# Changing an antibody Fv against a DUF7674 protein

The target is a DUF7674 domain-containing protein from Zooshikella ganghwensis.

Target sequence: MSQSEFVYKLLSVCGGISSRWAGHLEFWEGEEAGHYNDMAVIVSYVVDSRVNNATDEFEVIFAIVEDAVNSSIRDTSELAIIGFLEGILLVGSHKGLTSKDFNDWLGVASNKSILELEQYFEGNT

Starting Fv, with heavy (HC) and light (LC) chains each numbered sequentially: VH: EVQLVESGGGLVQPGGSLRLSCAASGFTLKYYVIHWVRQAPGKGLEWVARINVENGGTRYADSVKGRFTISADTSKNTAYLQMNSLRAEDTAVYYCAKDDFEFNYGSLAVWGQGTLVTVSS VL: DIQMTQSPSSLSASVGDRVTITCRASQDLSNGEYNALAWYQQKPGKAPKLLIYWGWALQSGVPSRFSGSGSGTDFTLTISSLQPEDFATYYCQQSRYPPLTFGQGTKVEIK

A model of the two together, with the target as the first chain:
Amino acid sequence: MSQSEFVYKLLSVCGGISSRWAGHLEFWEGEEAGHYNDMAVIVSYVVDSRVNNATDEFEVIFAIVEDAVNSSIRDTSELAIIGFLEGILLVGSHKGLTSKDFNDWLGVASNKSILELEQYFEGNT
Amino acid sequence: EVQLVESGGGLVQPGGSLRLSCAASGFTLKYYVIHWVRQAPGKGLEWVARINVENGGTRYADSVKGRFTISADTSKNTAYLQMNSLRAEDTAVYYCAKDDFEFNYGSLAVWGQGTLVTVSS
Amino acid sequence: DIQMTQSPSSLSASVGDRVTITCRASQDLSNGEYNALAWYQQKPGKAPKLLIYWGWALQSGVPSRFSGSGSGTDFTLTISSLQPEDFATYYCQQSRYPPLTFGQGTKVEIK
């Protein structure tokens, strides 16, 4: 699964993202934002959905993320870990969330990555 | 540690050219957007240009369009600003800054210390 | 281009005072759940330092006496108890629409 396919799959299951996504495209004025900037919009949507307890899509979203974390394509697994998983931790922390708020949906590889990321944050604070 | 270091500023005559460098350390430039922001002596901040290093996409302020070119060399972890047809009003301290994608809307968390460009007869 | 207007242009205050600086955008800066508005501190001869992003979120390492509020077109930076090291010029900046634009700055002087 390529980085573009990963982003596309996530967008296709984020049913409430359309106004955010339209604003994102408008900011870039028809230029490509890049996969990490695209992922940041998805992260913001997911964090706000969690804050509002709107988690109906999360089973599918986090399953797609788990597949990407396990991808043999390094650029895709890096985007999933650094773009998505690190993103939800950092953005979530400003909204009072922790990794525990996502535990019901984290796959095995995703959860391992979260634990490694949390260890890194604690060591560098 | 995450750092940006500008270099290449100096004194140049109107109509001249200068190339600024922005050397990044502590992070991989390829994943980020790099901006140039300038500040004329005693004045406020003015955005100049950006490059999406991942895909090479660029944008410029109208005041520099056609005269300035932003670029990056990922093998050297360095961004550049080529400034041609320089004018007196381009006199400023030039900062490069990193746009962190986690903030997704141009919040600039890391700045270099700046390099002075003086355009004078 | 989005015009960013800060008020006041300068102020003088004593250590311990509460200071407020306002920033008004010519267009709505909201983007879903966040405002595309940042606040920077700049001391003479130094690069700007990010204080606040999203209009309200405190950047890591910034003292808690700094806070941001507001939404849409009207934003406020507050210093709850002014310290001697807070002598600086403060800028707001929008990133909702290209090009990025900055307010003209507010110089804070300590009496």
């Amino acid at each position: 699964m390529s980085q573009s396919e990963f982003v596309y799959k996530l967008l296709s299951v984020c049913g409430g993202i359309s106004s955010r996504w339209a604003g994102h495209l408008e900011f870039w004025e028809g230029e490509e934002a890049g996969h990490y900037n695209d992922m940041a919009v998805i992260v913001s949507y997911v964090v706000d959905s969690r804050v509002n307890n709107a988690t109906d899509e999360f089973e599918v979203i986090f399953a797609i993320v788990e597949d990407a974390v396990n991808s043999s394509i390094r650029d895709t697994s890096e985007l999933a870990i650094i773009g998505f998983l690190e993103g939800i931790l950092l953005v979530g922390s400003h909204k009072g969330l922790t990794s525990k708020d996502f535990n019901d949906w984290l796959g095995v590889a995703s959860n391992k990555s979260i634990l490694e990321l949390e260890q890194y944050f604690e060591g560098n604070t | 540690e995450v750092q940006l270091v500008e270099s290449g500023g100096g004194l140049v005559q109107p109509g001249g050219s200068l190339r600024l460098s922005c050397a990044a350390s502590g992070f991989t430039l390829k994943y980020y957007v790099i901006h140039w922001v300038r500040q004329a002596p005693g004045k406020g901040l003015e955005w100049v240009a950006r490059i999406n290093v991942e895909n090479g996409g660029t944008r410029y302020a109208d005041s520099v369009k056609g005269r300035f070119t932003i670029s990056a060399d990922t093998s050297k972890n360095t961004a550049y600003l080529q400034m041609n047809s320089l004018r007196a009003e381009d006199t400023a301290v030039y900062y490069c800054a990193k746009d962190d994608f986690e903030f997704n809307y141009g919040s600039l968390a890391v700045w270099g210390q700046g390099t002075l460009v003086t355009v004078s007869s | 281009d989005i015009q960013m207007t800060q008020s006041p242009s300068s102020l003088s205050a004593s250590v311990g005072d509460r200071v407020t600086i306002t920033c008004r955008a010519s267009q709505d800066l909201s983007n879903g759940e966040y405002n595309a508005l940042a606040w920077y501190q700049q001391k003479p001869g130094k690069a700007p330092k990010l204080l606040i992003y999203w209009g309200w979120a405190l950047q890591s390492g910034v003292p808690s006496r700094f806070s941001g509020s507001g939404s849409g077109t009207d934003f406020t930076l507050t210093i709850s108890s002014l310290q001697p090291e807070d002598f600086a010029t403060y800028y707001c900046q929008q990133s909702r629409y290209p090009p990025l634009t900055f307010g003209q700055g507010t110089k804070v002087e300590i009496k």

Every structure and effect described here comes from computational prediction, not measurement.

## Round 1

Problem: LC Leu58, in CDR-L2, grazes target His94. Would discarding L58Y mean missing a better binder?

Solution: No, predicted binding is about the same, and the parent stays. Tyr58 finds no lasting contact. HC Tyr31 gains packing on target Ile82 and HC Glu54 a hydrogen bond to target Tyr36's backbone, without evident benefit.

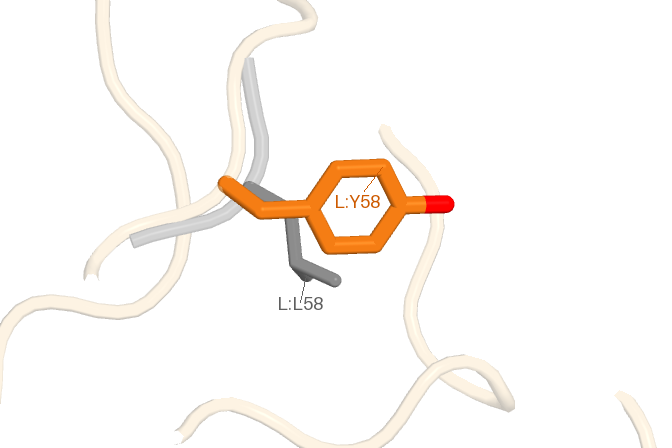
LC L58Y, with the parent overlaid on the new pose, shows the old side chain gray and the new orange, while target residues, otherwise blue, are too distant to appear. In every panel, a dashed line is a polar contact in that particular model; the text follows the consensus of the predictions, so the two can differ.

## Round 2

Problem: LC Asn31, in CDR-L1, brushes target Arg20 and Gly23. Framework LC Tyr53 packs against and hydrogen-bonds to target His94. Would N31K+Y53D be an upgrade?

Solution: No, a predicted downgrade, so the parent stays. No reliable pose emerges, and neither change can be blamed alone.

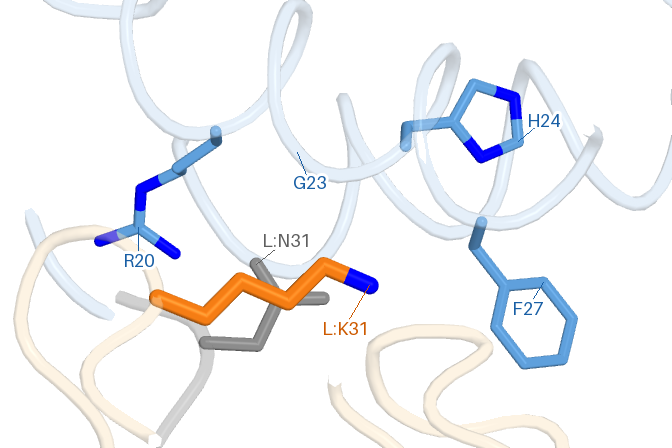
LC N31K beside target Arg20, Gly23, His24 and Phe27.

## Round 3

Problem: HC Glu54, in CDR-H2, rests on target Gly34 and hydrogen-bonds to the His35 backbone. Does E54D weaken or strengthen the grip?

Solution: It weakens the predicted grip and is dropped. The pose is uncertain, but aspartate, with the same charge and one less carbon, may fall short of that backbone.

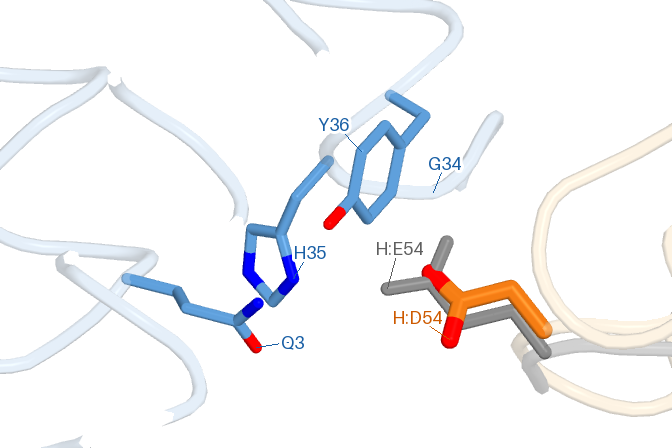
HC E54D beside target Gln3, Gly34, His35 and Tyr36.

## Round 4

Problem: HC Tyr31, in CDR-H1, lies against target Tyr36 and hydrogen-bonds to Glu78, while LC Tyr53 engages target His94. Is HC Y31H + LC Y53E a stronger binder than the parent?

Solution: No, it is modelled as weaker and set aside, with no dependable pose. Both variants with an acid at LC 53 lose ground, although their accompanying changes could be responsible.

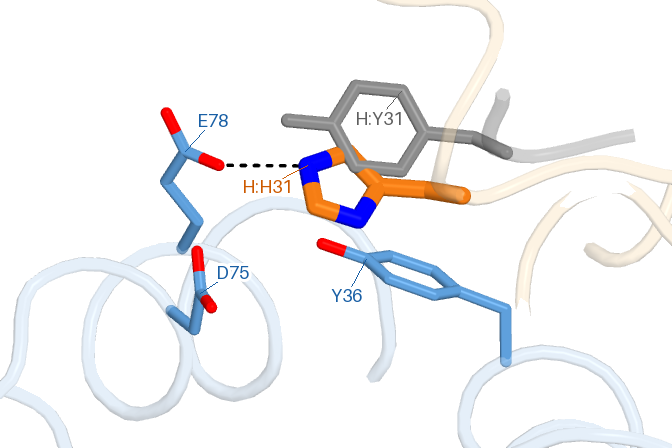
HC Y31H beside target Tyr36, Asp75 and Glu78.

## Round 5

Problem: LC Leu58 only skims target His94. After L58Q, how well does the Fv bind?

Solution: It is expected to bind about as well as before, and the parent stays. Glutamine also skims His94, suggesting that this position contributes little.

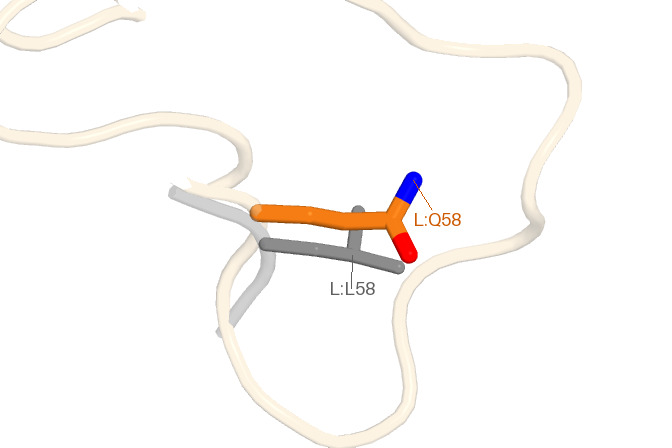
LC L58Q, with no target residue close enough to draw.

## Round 6

Problem: LC Arg96, in CDR-L3, forms a salt bridge with target Glu26. Does R96P give better affinity than the parent has?

Solution: No, predicted affinity is poorer, so arginine stays. The variant has no trustworthy pose. Proline removes the charge and restricts the backbone, and either could hurt.

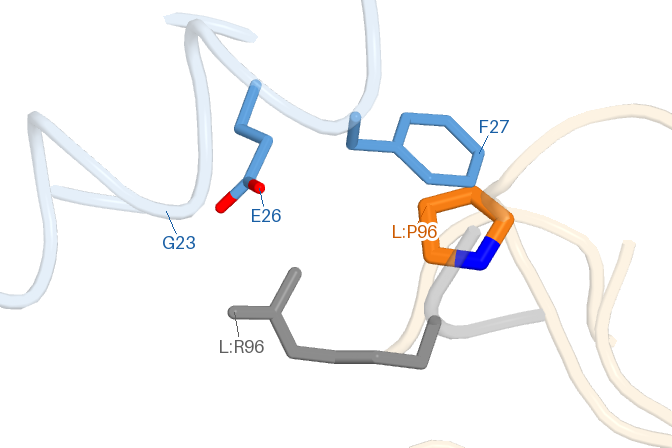
LC R96P, overlaid on the parent's pose, beside target Gly23, Glu26 and Phe27.

## Round 7

Problem: HC Asn104, in CDR-H3, sits against target Ala40. Would leaving out N104K mean missing a better binder?

Solution: Yes, it is predicted to bind better and becomes the parent. Lys104 has no stable target contact here. HC Tyr31 gains packing on target Ile82, while HC Glu102 loses target Leu90 and LC Pro98 loses target Phe27. These contacts do not readily explain the gain.

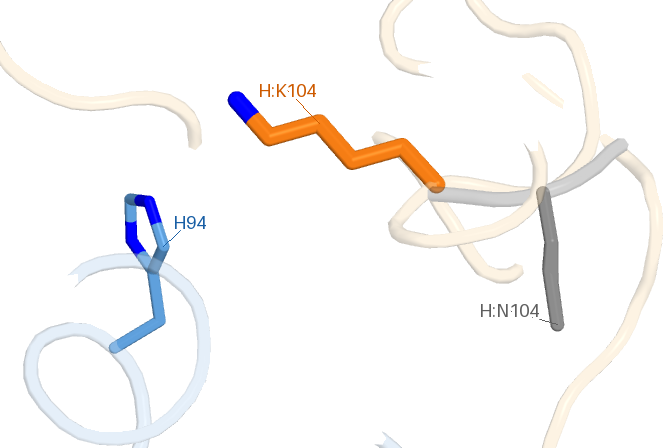
HC N104K, with the previous parent overlaid on the new pose and target His94 drawn.

## Round 8

Problem: LC Gly32, in CDR-L1, has no lasting target contact. Would swapping in G32N be an upgrade?

Solution: No, a computed downgrade, and glycine stays. No reliable pose explains it, though the loop may need a backbone shape that glycine adopts more easily.

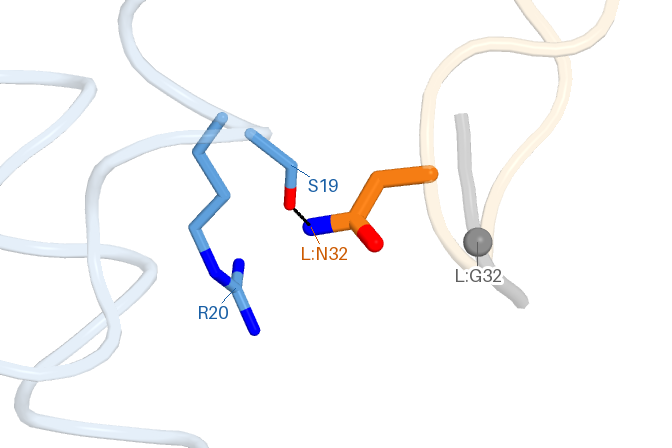
LC G32N beside target Ser19 and Arg20.

## Round 9

Problem: HC Tyr32, in CDR-H1, makes no consistent contact with the target. Does Y32W weaken or strengthen the grip?

Solution: It greatly weakens the predicted grip and is dropped. The pose is unresolved. The larger ring might disturb the loop that presents neighboring HC Tyr31.

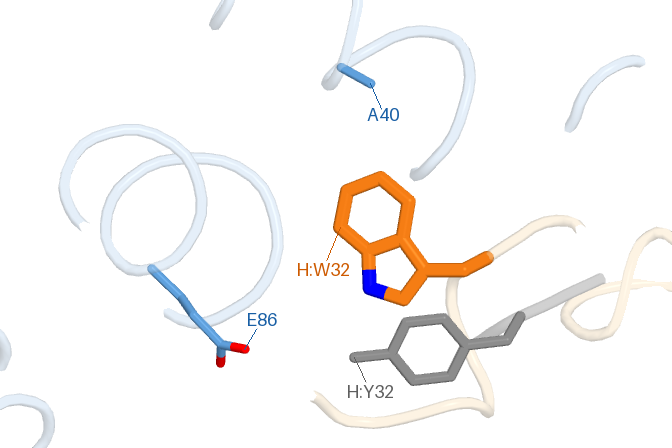
HC Y32W with target Ala40 and Glu86.

## Round 10

Problem: LC Tyr53 meets target His94 through packing and a hydrogen bond. Is Y53L a stronger binder than the parent?

Solution: Yes, it is modelled as stronger and becomes the parent. Leucine merely brushes His94, so the hydrogen bond appears dispensable. HC Lys30 gains a salt bridge to target Glu78, and HC Phe101 meets target Gly83. However, HC Glu102 nears the like-charged target Glu86, and HC Arg59 loses packing on target Glu31. A smaller, uncharged side chain may let the Fv settle better overall.

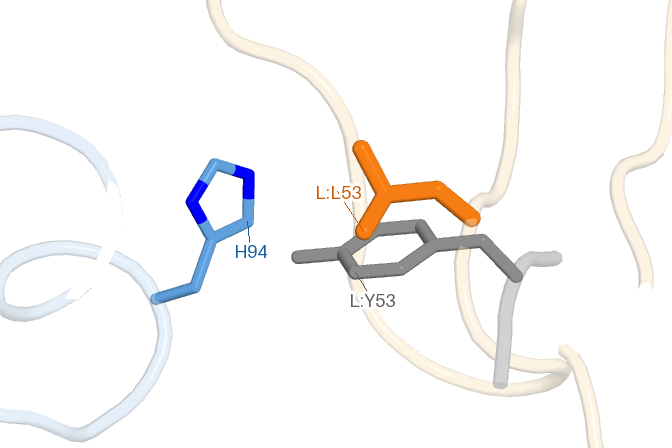
LC Y53L beside target His94.

## Round 11

Problem: HC Val33, in CDR-H1, grazes target Asn37. HC Tyr105, in CDR-H3, lies against target Phe27 and Trp28. After V33N+Y105F, how well does the Fv bind?

Solution: Better than before, by prediction, and both changes carry forward. Asn33 hydrogen-bonds to target Asn37, while Phe105 keeps the aromatic packing without a hydroxyl. The new bond may help, but neither change is tested alone.

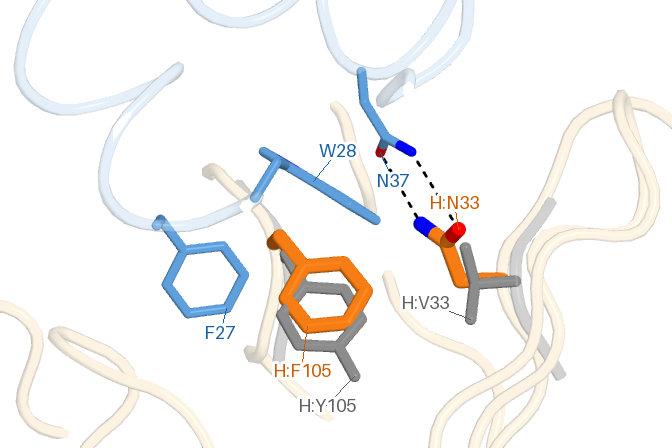
HC V33N+Y105F beside target Phe27, Trp28 and Asn37.

## Round 12

Problem: HC Tyr31 contacts target Tyr36 and Ile82 and hydrogen-bonds to Glu78. HC Glu102, in CDR-H3, now rests on target Gly87 and Leu90, near Glu86. Does Y31R+E102W give better affinity?

Solution: Yes, predicted affinity improves, making this the parent. Arg31 retains the packing, hydrogen-bonds to target Tyr36 and forms a salt bridge with Glu78. Trp102 covers target Glu86, Gly87 and Leu90 and hydrogen-bonds to the Ile82 backbone. HC Glu54 loses packing on target Tyr36. Both changes plausibly suit this acidic patch, one adding attraction and the other removing repulsion, though their shares are unknown.

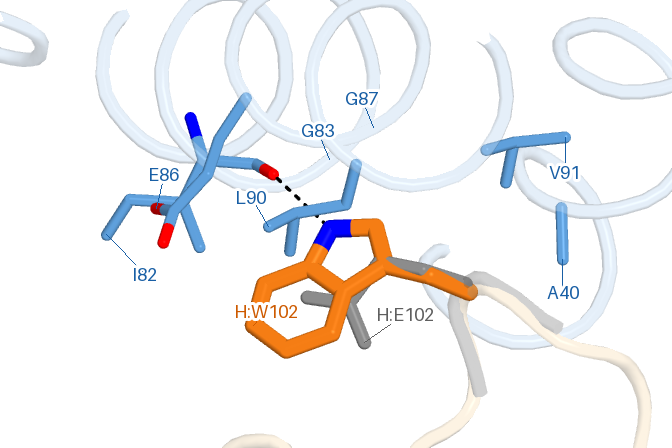
HC E102W beside target residues including Ile82, Glu86, Gly87 and Leu90.

## Round 13

Problem: LC Leu58 now hydrogen-bonds through its backbone to target His94. Would dropping L58M mean missing a better binder?

Solution: No, computed binding is about equal, and the parent stays. Methionine only grazes His94. As with tyrosine and glutamine, the side chain seems to matter little.

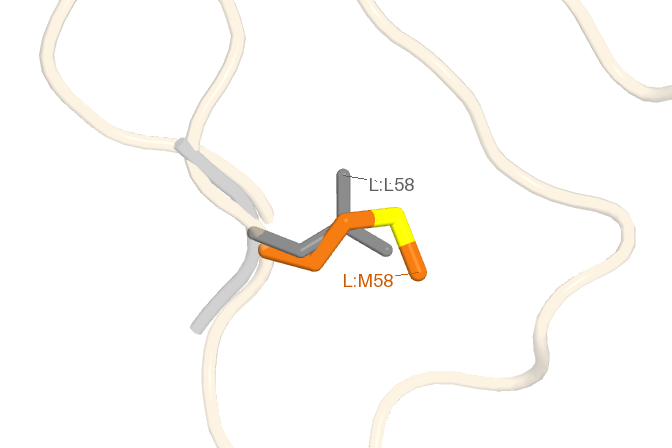
LC L58M, with no target residue near enough to show.

## Round 14

Problem: HC Phe103, in CDR-H3, nestles against target Leu90, Val91 and His94. Would F103L be an upgrade?

Solution: No, a predicted downgrade, so phenylalanine stays. Leucine only skims Val91 and His94, while LC Trp54 loses target Val91 and LC Ala57 loses target His94. HC Trp102 gains packing on target Ile82 and a hydrogen bond to the Gly83 backbone, apparently too little to compensate. The ring probably fills space that leucine cannot.

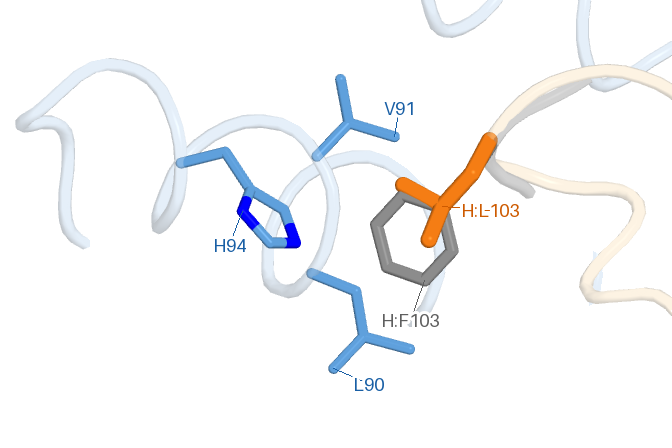
HC F103L beside target Leu90, Val91 and His94.

## Round 15

Problem: LC Pro98, in CDR-L3, again leans on target Phe27 in this parent. Does P98R weaken or strengthen the grip?

Solution: It strengthens the predicted grip and is kept. Arg98 lies along target Phe27 and Trp28, hydrogen-bonds to the Phe27 and Glu29 backbones, and forms a salt bridge with Glu31. Its long stem and charged tip seem to suit this aromatic, acidic patch. That apparently outweighs losing the HC Asn33 bond to target Asn37, the HC Arg59 bridge to target Glu29 and LC Trp54 packing on target Val91. HC Lys104 also gains packing on target Ala40.

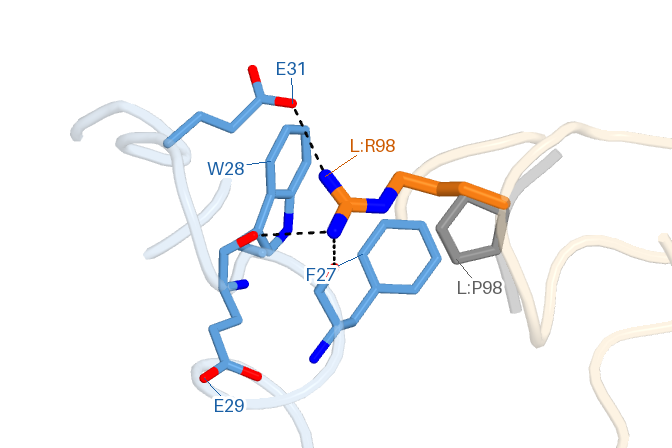
LC P98R beside target Phe27, Trp28, Glu29 and Glu31.

## What this target wants

The best design carries HC Y31R+V33N+E102W+N104K+Y105F and LC Y53L+P98R, and is predicted to bind far better than the start.

Final sequence: VH: EVQLVESGGGLVQPGGSLRLSCAASGFTLKRYNIHWVRQAPGKGLEWVARINVENGGTRYADSVKGRFTISADTSKNTAYLQMNSLRAEDTAVYYCAKDDFWFKFGSLAVWGQGTLVTVSS VL: DIQMTQSPSSLSASVGDRVTITCRASQDLSNGEYNALAWYQQKPGKAPKLLILWGWALQSGVPSRFSGSGSGTDFTLTISSLQPEDFATYYCQQSRYRPLTFGQGTKVEIK

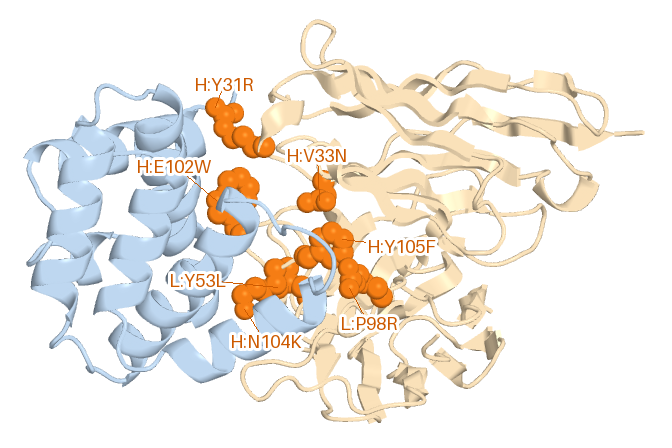
The final complex, with the target pale blue, the binder pale orange and changed side chains as orange spheres.

The predictions favor positive side chains facing the target's acids: HC Lys30 and Arg31 at target Glu78, and HC Arg50, HC Arg59 and LC Arg98 at target Glu31. They also favor aromatic CDR-H3 residues against the helices, with HC Trp102 and Phe103 along target Glu86 to His94, and HC Phe105 on target Phe27 and Trp28. Glutamate suits HC 54, where it reaches the target His35 backbone. Leucine at LC 53 and lysine at HC 104 help for less clear reasons, and LC 58 tolerates every change tried.

The predictions disfavor shortening HC Glu54 or Phe103, proline at LC 96 and, less certainly, acids at LC 53. They also warn against HC Y32W and LC G32N: a residue without steady target contact is not necessarily free to change.